# Substitutions in an antibody Fv against a ubiquitin Mut7-C domain-containing protein

The target is a ubiquitin Mut7-C domain-containing protein from Pseudomonadota, or possibly one domain of it.

Target sequence: MKITFKLFAGLSEFLPAGAVRNAITLEVPESCSLNDLIDQHRIPRDQVHLVLINGTSRQESERDDPILNGGDAVAMWPPVAGG

Starting Fv, numbered sequentially along each chain: VH: QVQLVQSGAEVKKPGSSVKVSCKASGGTFSTYLIHWVRQAPGQGLEWMGIIFVEADETYYNQRFKGRVTITADESTSTAYMELSSLRSEDTAVYYCARNILSGRYSFYYDVWGQGTLVTVSS VL: DIVMTQTPLSLSVTPGQPASISCRSSQSLVDSYGYNYLHWYLQKPGQSPQLLIYEASNRASGVPDRFSGSGSGTDFTLKISRVEAEDVGVYYCMQGIILPSTFGQGTKLEIK

Predicted structure:
Amino acid sequence: MKITFKLFAGLSEFLPAGAVRNAITLEVPESCSLNDLIDQHRIPRDQVHLVLINGTSRQESERDDPILNGGDAVAMWPPVAGG
Amino acid sequence: QVQLVQSGAEVKKPGSSVKVSCKASGGTFSTYLIHWVRQAPGQGLEWMGIIFVEADETYYNQRFKGRVTITADESTSTAYMELSSLRSEDTAVYYCARNILSGRYSFYYDVWGQGTLVTVSS
Amino acid sequence: DIVMTQTPLSLSVTPGQPASISCRSSQSLVDSYGYNYLHWYLQKPGQSPQLLIYEASNRASGVPDRFSGSGSGTDFTLKISRVEAEDVGVYYCMQGIILPSTFGQGTKLEIK
């Protein structure tokens, strides 16, 4: 299935070659999870804080669940410095 | 100090569109998350959508079914919300509100615009 | 969407007396680090909403210390230790853990 994968702020360094404006289209297995995407791109899991699927926030507890569908847009942001 | 100043009240006919502006001053606009929230007369608050200004990334409440468009112009420090195919039920005060991230992705609004009344009547 | 339920919806208070407003969420608002993404706003008559309390218990800048927030997970409380005339308006809780952000129905506070 095809998905749009977007990485913002400091996470943009983990995008593979061919990404345009923080986004790349990926072909992934139907069983692919959010954590599979994170691990596949060698992103430390603790560096992924906000995850949106088609604009809906998903909590960390859902990251191993089979919640991705073909045509989905997945966006990820790191923890914000400061506080 | 940060301020959000909105455009003036509008009277619209059903089926038309409205575009409300929200000009920011006193800070670094590119770092803002700008939310849009509306309030029908005598009613509560309803979240409409958000723009991550620096990322130019927008997300919308699906209740509006693609009728809402949020944009930002960094050169003028102004965010915009356009609501199309207006209905009488869209009569409300429309607010822009700033969310700035500090430490975590907590969506809360520390600065609000003064509100823009949009009246939809035939 | 996370449903936010406020009680009571209306509150009439004698000046100088305490007030308490409850907010309950349909899903947990606490993260693995113990932060609660529950926020309180006051909308005074004829004004925009203003932030009172962020992340359950932190007062926003300029908010008097008679306002306090508490709670965790799904149950939250806003307290006013001694209500003043300037405190009249509608109080809203809001969750900011996921999009779309959602508000409680509001609690109208009036002076008796």
């Amino acid at each position: 299935m095809k998905i749009t994968f977007k990485l913002f702020a400091g996470l943009s360094e983990f995008l593979p070659a061919g990404a345009v404006r923080n986004a790349i289209t990926l072909e992934v297995p139907e069983s692919c999870s959010l954590n599979d995407l994170i691990d596949q791109h060698r992103i430390p899991r603790d560096q992924v804080h906000l995850v949106l699927i088609n604009g809906t926030s998903r909590q960390e507890s859902e990251r191993d669940d089979p919640i991705l569908n073909g045509g989905d847009a997945v966006a990820m942001w790191p923890p914000v410095a400061g506080g | 100090q940060v301020q959000l100043v909105q455009s003036g009240a509008e009277v619209k006919k059903p089926g038309s569109s409205v575009k409300v502006s929200c000009k920011a001053s006193g800070g670094t606009f590119s770092t803002y998350l700008i939310h849009w929230v509306r309030q029908a007369p005598g009613q509560g608050l309803e979240w409409m959508g958000i723009i991550f200004v620096e990322a130019d990334e927008t997300y919308y409440n699906q209740r509006f079914k693609g009728r809402v468009t949020i944009t930002a112009d960094e050169s003028t420090s102004t965010a915009y919300m356009e609501l199309s195919s207006l209905r009488s039920e869209d009569t409300a005060v429309y607010y822009c509100a700033r969310n700035i991230l500090s430490g975590r992705y907590s969506f809360y609004y520390d600065v609000w615009g003064q509100g823009t009344l949009v009246t939809v009547s035939s | 969407d996370i449903v936010m339920t406020q009680t009571p919806l209306s509150l009439s208070v004698t000046p100088g007396q305490p007030a308490s407003i409850s907010c309950r969420s349909s899903q947990s608002l606490v993260d693995s680090y113990g932060y609660n993404y529950l926020h309180w706003y006051l909308q005074k008559p004829g004004q925009s909403p203003q932030l009172l309390i962020y992340e359950a218990s932190n007062r926003a800048s300029g908010v008097p210390d008679r306002f306090s927030g508490s709670g965790s997970g799904t149950d939250f409380t806003l307290k006013i230790s001694r209500v003043e005339a300037e405190d009249v308006g509608v109080y809203y809780c809001m969750q900011g853990i996921i999009l779309p952000s959602t508000f409680g129905q509001g609690t109208k506070l009036e002076i008796k």

All structures here, and all judgments of whether binding rises, falls or holds, are computed rather than measured.

## Heavy Y59->I + heavy R104->Q

In the starting design, the first reference, heavy Y59 in CDR-H2 lies against target L52, G55 and W77, while heavy R104 in CDR-H3 has no lasting target contact. After these substitutions, does the Fv bind more or less avidly?

Result: Far less avidly, the prediction suggests, and no reliable bound structure emerges. Isoleucine may be unable to cover the surface that tyrosine's ring spans, though removing the arginine could also contribute.

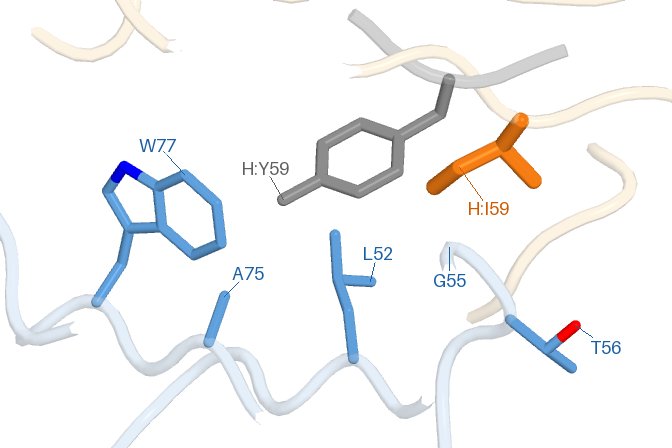
Heavy Y59->I near target L52, G55 and W77, with the old side chain gray, the new one orange and target residues blue. These views use one predicted model apiece and draw its polar contacts as dashes; the discussion ignores those that don't recur across predictions.

## Heavy S102->E + light L99->F

Heavy S102 in CDR-H3 grazes target V80, and light L99 in CDR-L3 hydrogen-bonds through its backbone to target S57. Is this variant better, worse or the same as the reference?

Result: Far better in predicted binding, so it becomes the reference. Light F99 rests on target L52 and gives up the backbone bond, while heavy E102 still only grazes V80. Heavy A55 gains contact with target W77, heavy Y59 loses it, and heavy F52 leaves target L50. A broader hydrophobic side chain meeting L52 is a plausible cause, but this variant cannot divide the credit.

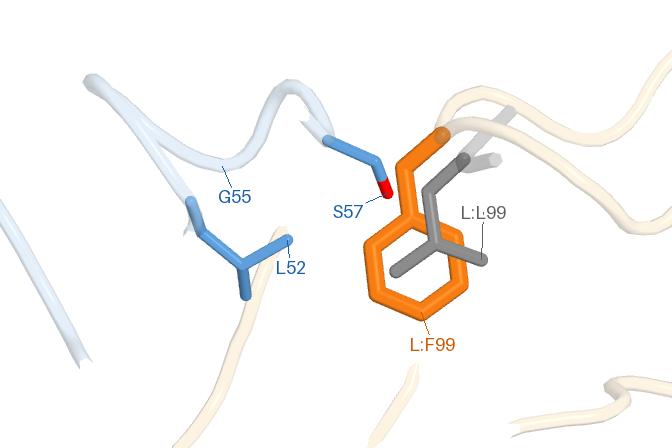
Light L99->F with target L52, G55 and S57.

## Light F99->V

Light F99 sits against target L52, and valine would be smaller but still hydrophobic. Before it goes on an order sheet, does this substitution hurt binding?

Result: Yes, predicted binding suffers badly, and the Fv cannot be placed with confidence. Valine is short and branches close to the backbone, so it probably cannot fill the ring's space.

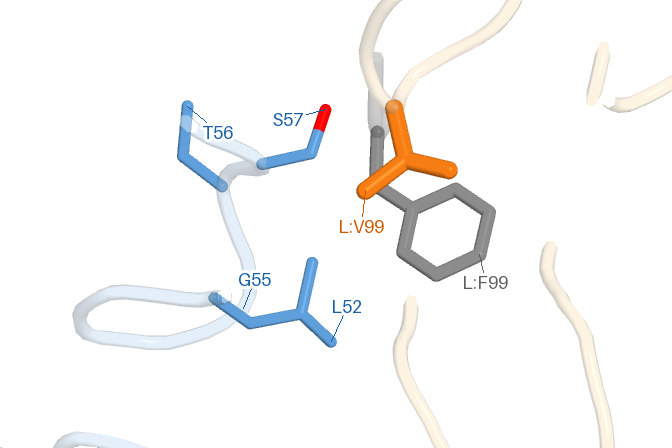
Light F99->V with target L52, G55, T56 and S57.

## Heavy R104->L + light I98->S

Heavy R104 now brushes target V80, and light I98 in CDR-L3 leans on target S57. Is binding tighter or looser when the first loses its charge and the second becomes small and polar?

Result: Much looser, as modelled, with no dependable structure to inspect. Serine may offer too little surface to target S57, or the arginine may matter more than its slight contact suggests.

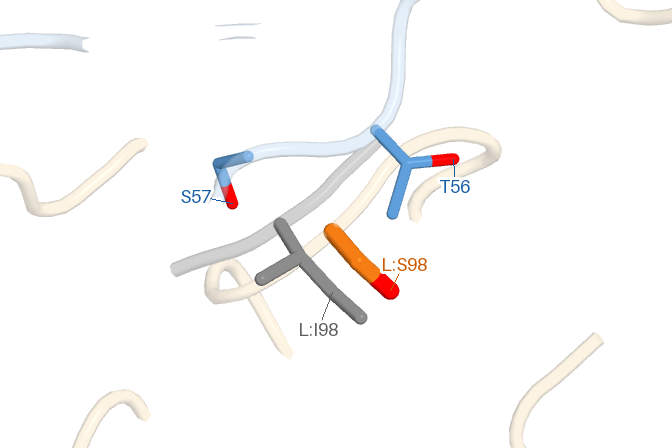
Light I98->S with target T56 and S57.

## Light Y33->K

Light Y33 in CDR-L1 has no consistent partner on the target. Does a positively charged lysine there improve complementarity?

Result: No, computed binding is about the same, and the reference stays. Lysine finds no partner either, which probably explains the tolerance. Light F99 loses its hold on target L52 at no evident cost, so that contact alone may not account for the ring's value.

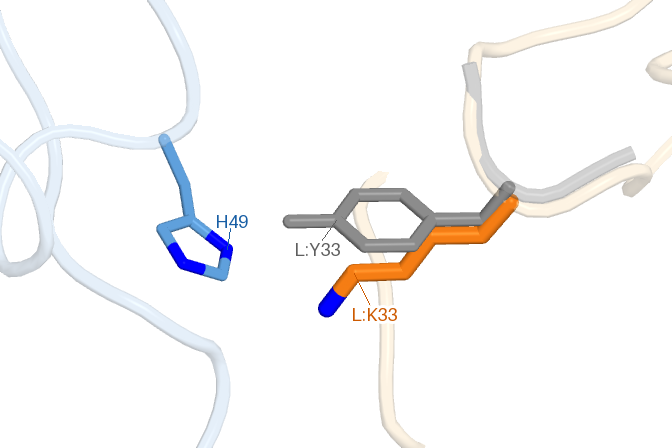
Light Y33->K with target H49.

## Heavy G103->F + heavy Y105->E

In CDR-H3, heavy G103 skims target V80 and G83. Heavy Y105 nestles among target H49, L50, W77 and V80 and hydrogen-bonds to the backbone of P78. What do these substitutions do to the interaction?

Result: They are predicted to loosen it greatly, leaving the binding mode uncertain. Glutamate would put a charge into a largely hydrophobic site, and phenylalanine could crowd or stiffen the loop at the glycine. Either might be enough.

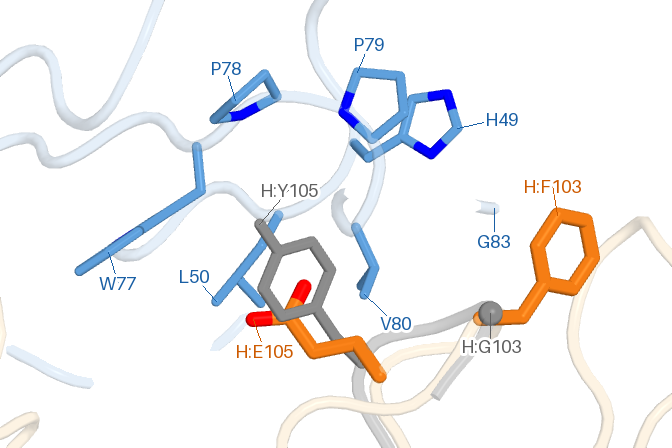
Heavy G103->F + heavy Y105->E laid onto the reference pose, with target H49, L50, W77, P78, V80 and G83.

## Light I98->D

Light I98 presents a hydrophobic side chain to S57, in a polar loop of the target. With aspartate in its place, does the Fv bind more or less avidly?

Result: More avidly, by prediction, and this variant becomes the reference. Light D98 settles against target T56 and hydrogen-bonds to the backbone of S57. Heavy Y59 regains target W77 as heavy A55 loses it. Aspartate likely suits this loop because it can accept a hydrogen bond from exposed backbone, which isoleucine's side chain cannot.

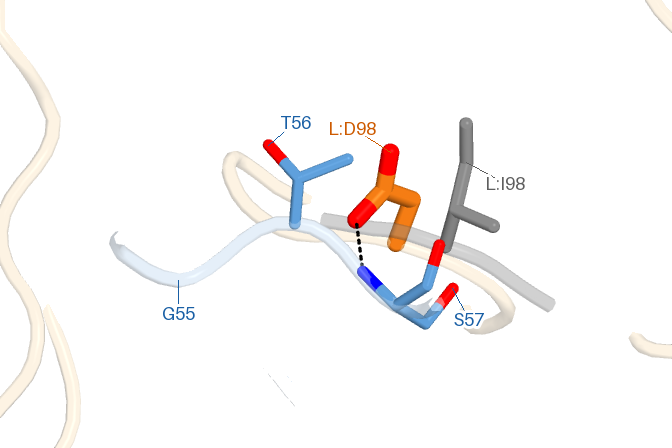
Light I98->D with target G55, T56 and S57.

## Light F99->L

In the new reference, light F99 makes only glancing contact with target L52 and G55. Is a return to the original leucine better, worse or the same?

Result: Far worse in modelled binding. Leucine brushes target L52, G55, T56 and S57 without settling on any. This isolates a preference for phenylalanine and supports its part in the earlier paired gain. Such faint contacts do not explain the size of the effect; the ring may help shape CDR-L3.

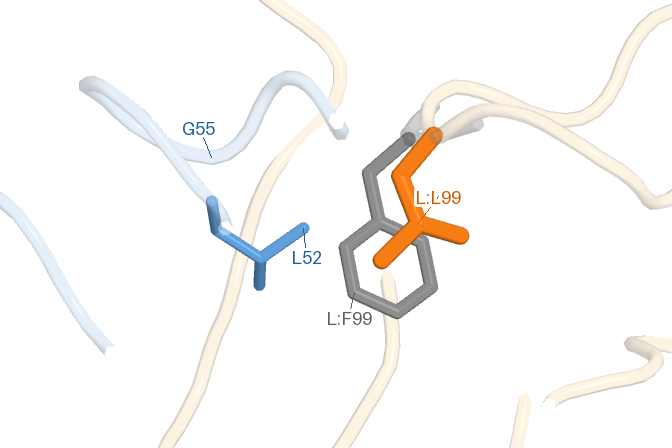
Light F99->L with target L52 and G55.

## Light P100->Q

Light P100 in CDR-L3 makes no sustained contact with the target. Would ordering the Fv with glutamine there mean sacrificing binding?

Result: Yes, binding is expected to suffer severely. Light Q100 hydrogen-bonds to the backbone of target G55 and light F99 closes onto that glycine, but light D98 loses its bond to target S57. Proline restricts the backbone and probably holds the loop in a shape worth more than the new contacts.

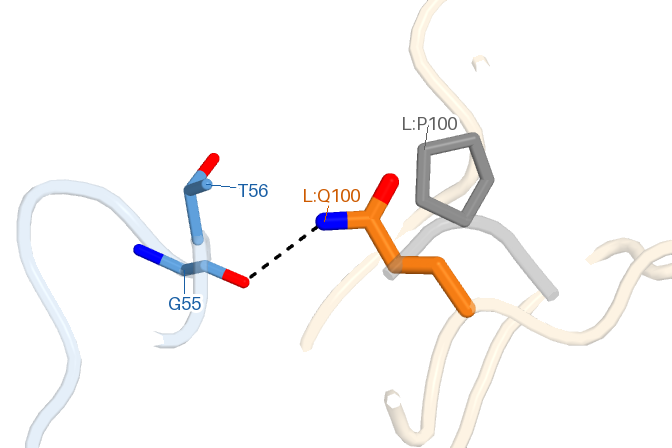
Light P100->Q with target G55 and T56.

## Heavy Y105->F

Heavy Y105 contacts target H49, L50, W77 and V80 and bonds to the backbone of P78. Tighter or looser binding after removing just its hydroxyl?

Result: Far looser, according to the computation, which finds no trustworthy arrangement for the complex. Since the ring is kept, the likely cause is the missing hydroxyl bond to target P78, which may fix the ring in place.

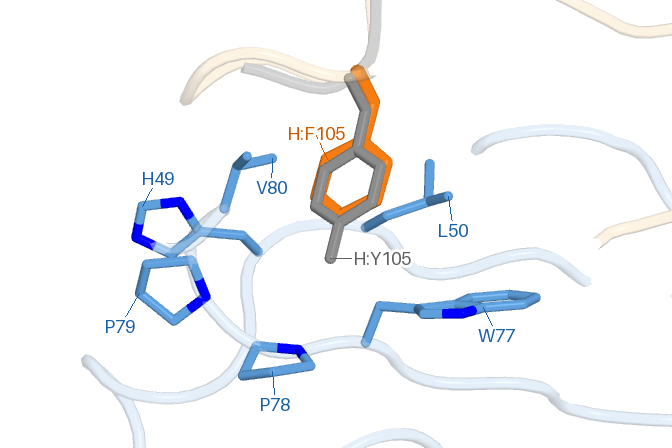
Heavy Y105->F laid onto the reference pose, with target H49, L50, W77, P78 and V80.

## Heavy F52->L

Heavy F52 in CDR-H2 presses against target W77. Does the smaller, aliphatic leucine improve the fit?

Result: No, predicted binding worsens sharply, and the bound position is unresolved. Hydrophobicity alone seems insufficient here, perhaps because a flat ring meets the broad tryptophan better than a branched chain does.

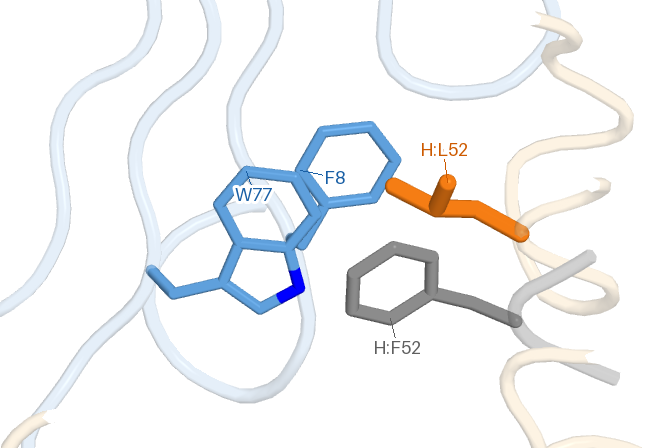
Heavy F52->L with target F8 and W77.

## Heavy G103->F + heavy R104->W

Heavy G103 and R104 each just reach target V80. What does placing large aromatic side chains at both do to the interaction?

Result: It greatly loosens the modelled interaction, and no convincing complex forms. Even with heavy Y105 intact, this stretch of CDR-H3 may lack room for the rings, or may need glycine's flexibility or arginine's charge.

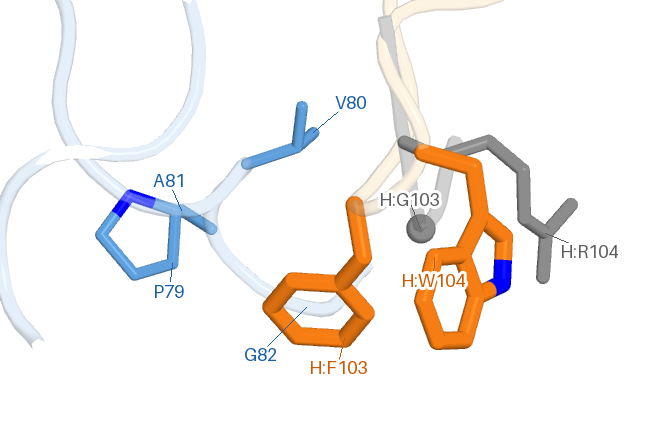
Heavy G103->F + heavy R104->W laid onto the reference pose, with target P79, V80, A81 and G82.

## Heavy N99->T + light P100->Q

Neither heavy N99 in CDR-H3 nor light P100 stays in contact with the target. With both replaced, does the Fv bind more or less avidly?

Result: Much less avidly, it appears from the prediction. Heavy T99 gains no steady contact. As before, light Q100 bonds to the backbone of target G55, light F99 meets G55, and light D98 loses its bond to target S57. Replacing the proline is probably sufficient for the loss, so threonine's own effect is unknown.

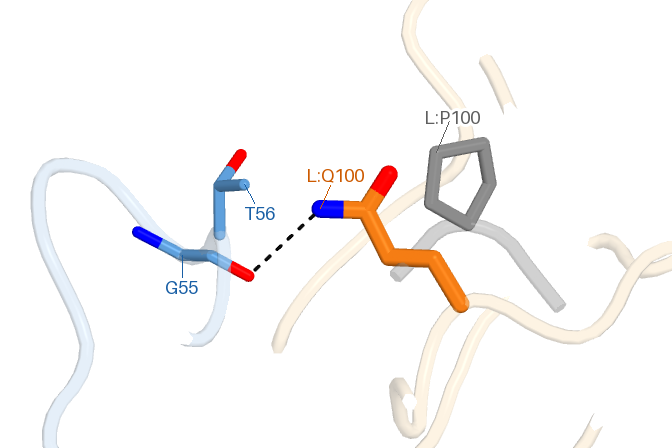
Light P100->Q beside target G55 and T56.

## Heavy Y105->R

Heavy Y105 occupies the site formed by target H49, L50, W77, P78 and V80. Arginine also has a flat end and donates hydrogen bonds. Is it better, worse or the same?

Result: Far worse for computed binding, with no well-defined placement. A flexible, charged side chain is probably costly to bury here and unlikely to reproduce the geometry of a hydroxyl on a rigid ring.

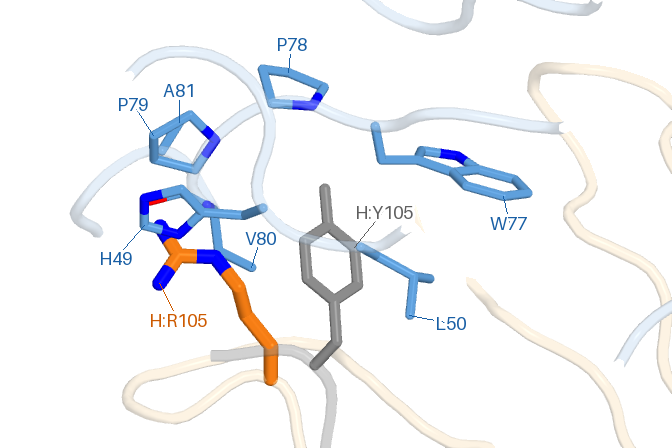
Heavy Y105->R laid onto the reference pose, with target H49, L50, W77, P78 and V80.

## Heavy F107->H + light F99->L

Heavy F107 in CDR-H3 grazes target L50, while light F99 grazes target L52 and G55. Before this pair is ordered, does it hurt binding?

Result: Yes, predicted binding falls steeply, and the structure is too uncertain to interpret. Light F99->L is already damaging alone, so the more polar histidine cannot be judged separately.

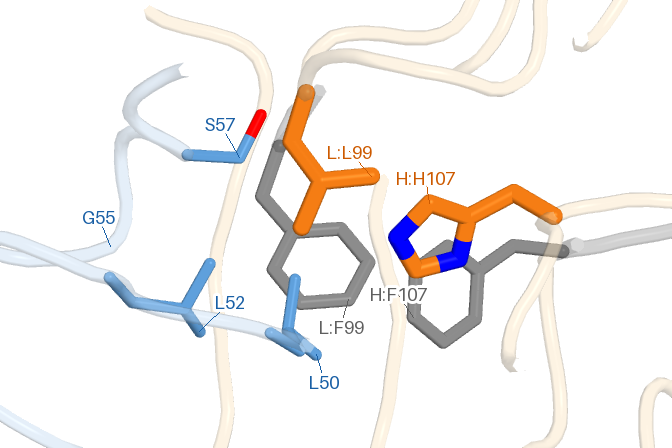
Heavy F107->H + light F99->L with target L50, L52, G55 and S57.

## Heavy Y105->F + light D98->G

Both residues hydrogen-bond to target backbone: heavy Y105 to P78 from within its hydrophobic site, and light D98 to S57 while resting on T56. Tighter or looser after these substitutions?

Result: Much looser, as computed. Heavy F105 keeps target H49, L50, W77 and V80 but lacks the P78 bond, and light G98 only skims target S57. Target W77 trades heavy Y59 for heavy A55, heavy F107 engages target L50, and the backbone of light F99 bonds to target S57. These gains apparently cannot replace the lost hydrogen bonds, although glycine's share is unclear because heavy Y105->F is harmful alone.

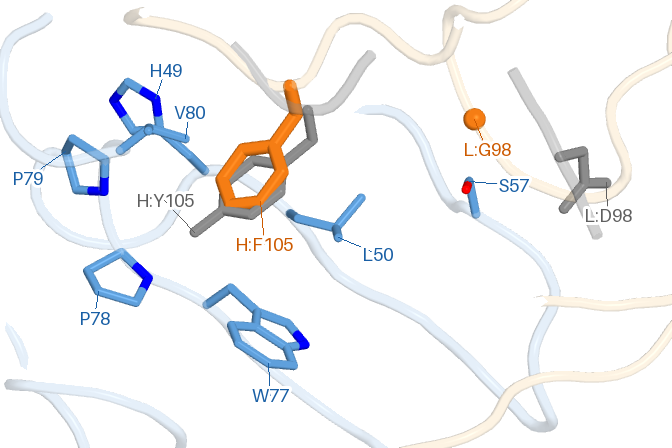
Heavy Y105->F + light D98->G with target H49, L50, S57, W77, P78 and V80.

## Heavy Y59->L

Heavy Y59 spans target L52, G55 and W77. Does leucine complement this mostly nonpolar patch better?

Result: No, modelled binding worsens greatly, and the Fv has no clear position on the target. Together with the earlier variant carrying isoleucine here, this suggests that the patch needs tyrosine's reach and flat surface.

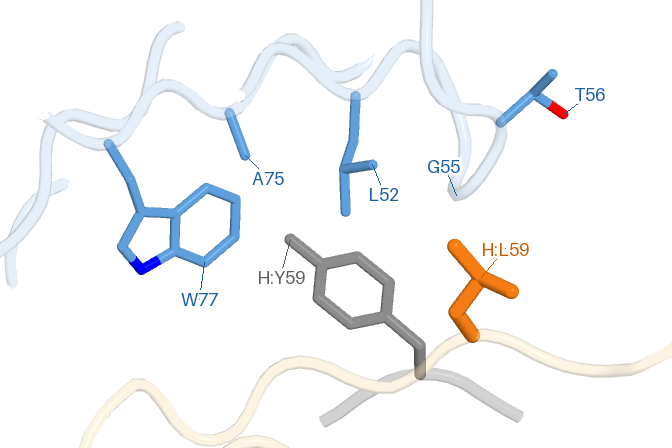
Heavy Y59->L with target L52, G55, T56, A75 and W77.

## Heavy D56->Y + light Y33->N

Heavy D56 in CDR-H2 forms a salt bridge with target R21, and light Y33 now lightly touches target E60. What does this pair of substitutions do to the interaction?

Result: It loosens the predicted interaction, and the reference stays. Neither new residue keeps a steady target contact. The lost salt bridge is the likelier cause, since light position 33 tolerates lysine in an earlier reference, but neither substitution is tested alone.

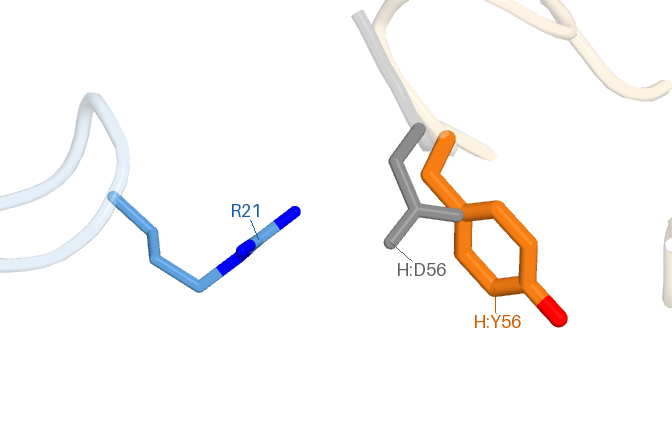
Heavy D56->Y with target R21.

## Which design is best overall?

The best design carries heavy S102->E + light I98->D + light L99->F. It is predicted to bind far better than the start, with moderate confidence in the modelled interface.

Final sequence: VH: QVQLVQSGAEVKKPGSSVKVSCKASGGTFSTYLIHWVRQAPGQGLEWMGIIFVEADETYYNQRFKGRVTITADESTSTAYMELSSLRSEDTAVYYCARNILEGRYSFYYDVWGQGTLVTVSS VL: DIVMTQTPLSLSVTPGQPASISCRSSQSLVDSYGYNYLHWYLQKPGQSPQLLIYEASNRASGVPDRFSGSGSGTDFTLKISRVEAEDVGVYYCMQGIDFPSTFGQGTKLEIK

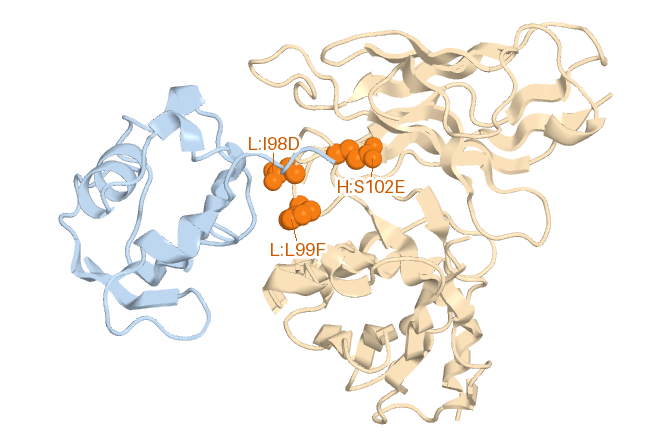
The whole final complex, with the target pale blue, the Fv pale orange and the side chains that differ from the start as orange spheres.

## What does this target want from a binder?

The predictions favor aromatic side chains on the hydrophobic surface around target L50, L52, W77 and V80. Heavy Y105 appears to need both its ring and its hydroxyl, which reaches the backbone of target P78. Heavy F52, heavy Y59 and light F99 are each strongly preferred over leucine. Heavy A55 and L101 add contacts with target F8 and V80, respectively, though neither is varied.

Around that surface, the predictions favor acidic side chains with specific partners: light D98 for the backbone of target S57, and probably heavy D56 for target R21. Heavy E57 pairs with target K6 and the backbone of light I97 bonds to target S57, both untested by substitution. Heavy E102 is carried along without separate evidence of benefit.

The predictions argue against trading the interface rings for aliphatic side chains, putting a charge at heavy 105, or giving up light P100 for an extra hydrogen bond. Heavy G103 and R104 are safest kept, although they are only ever changed alongside another residue. A position that scarcely meets the target can still matter greatly, probably by shaping the loop that does.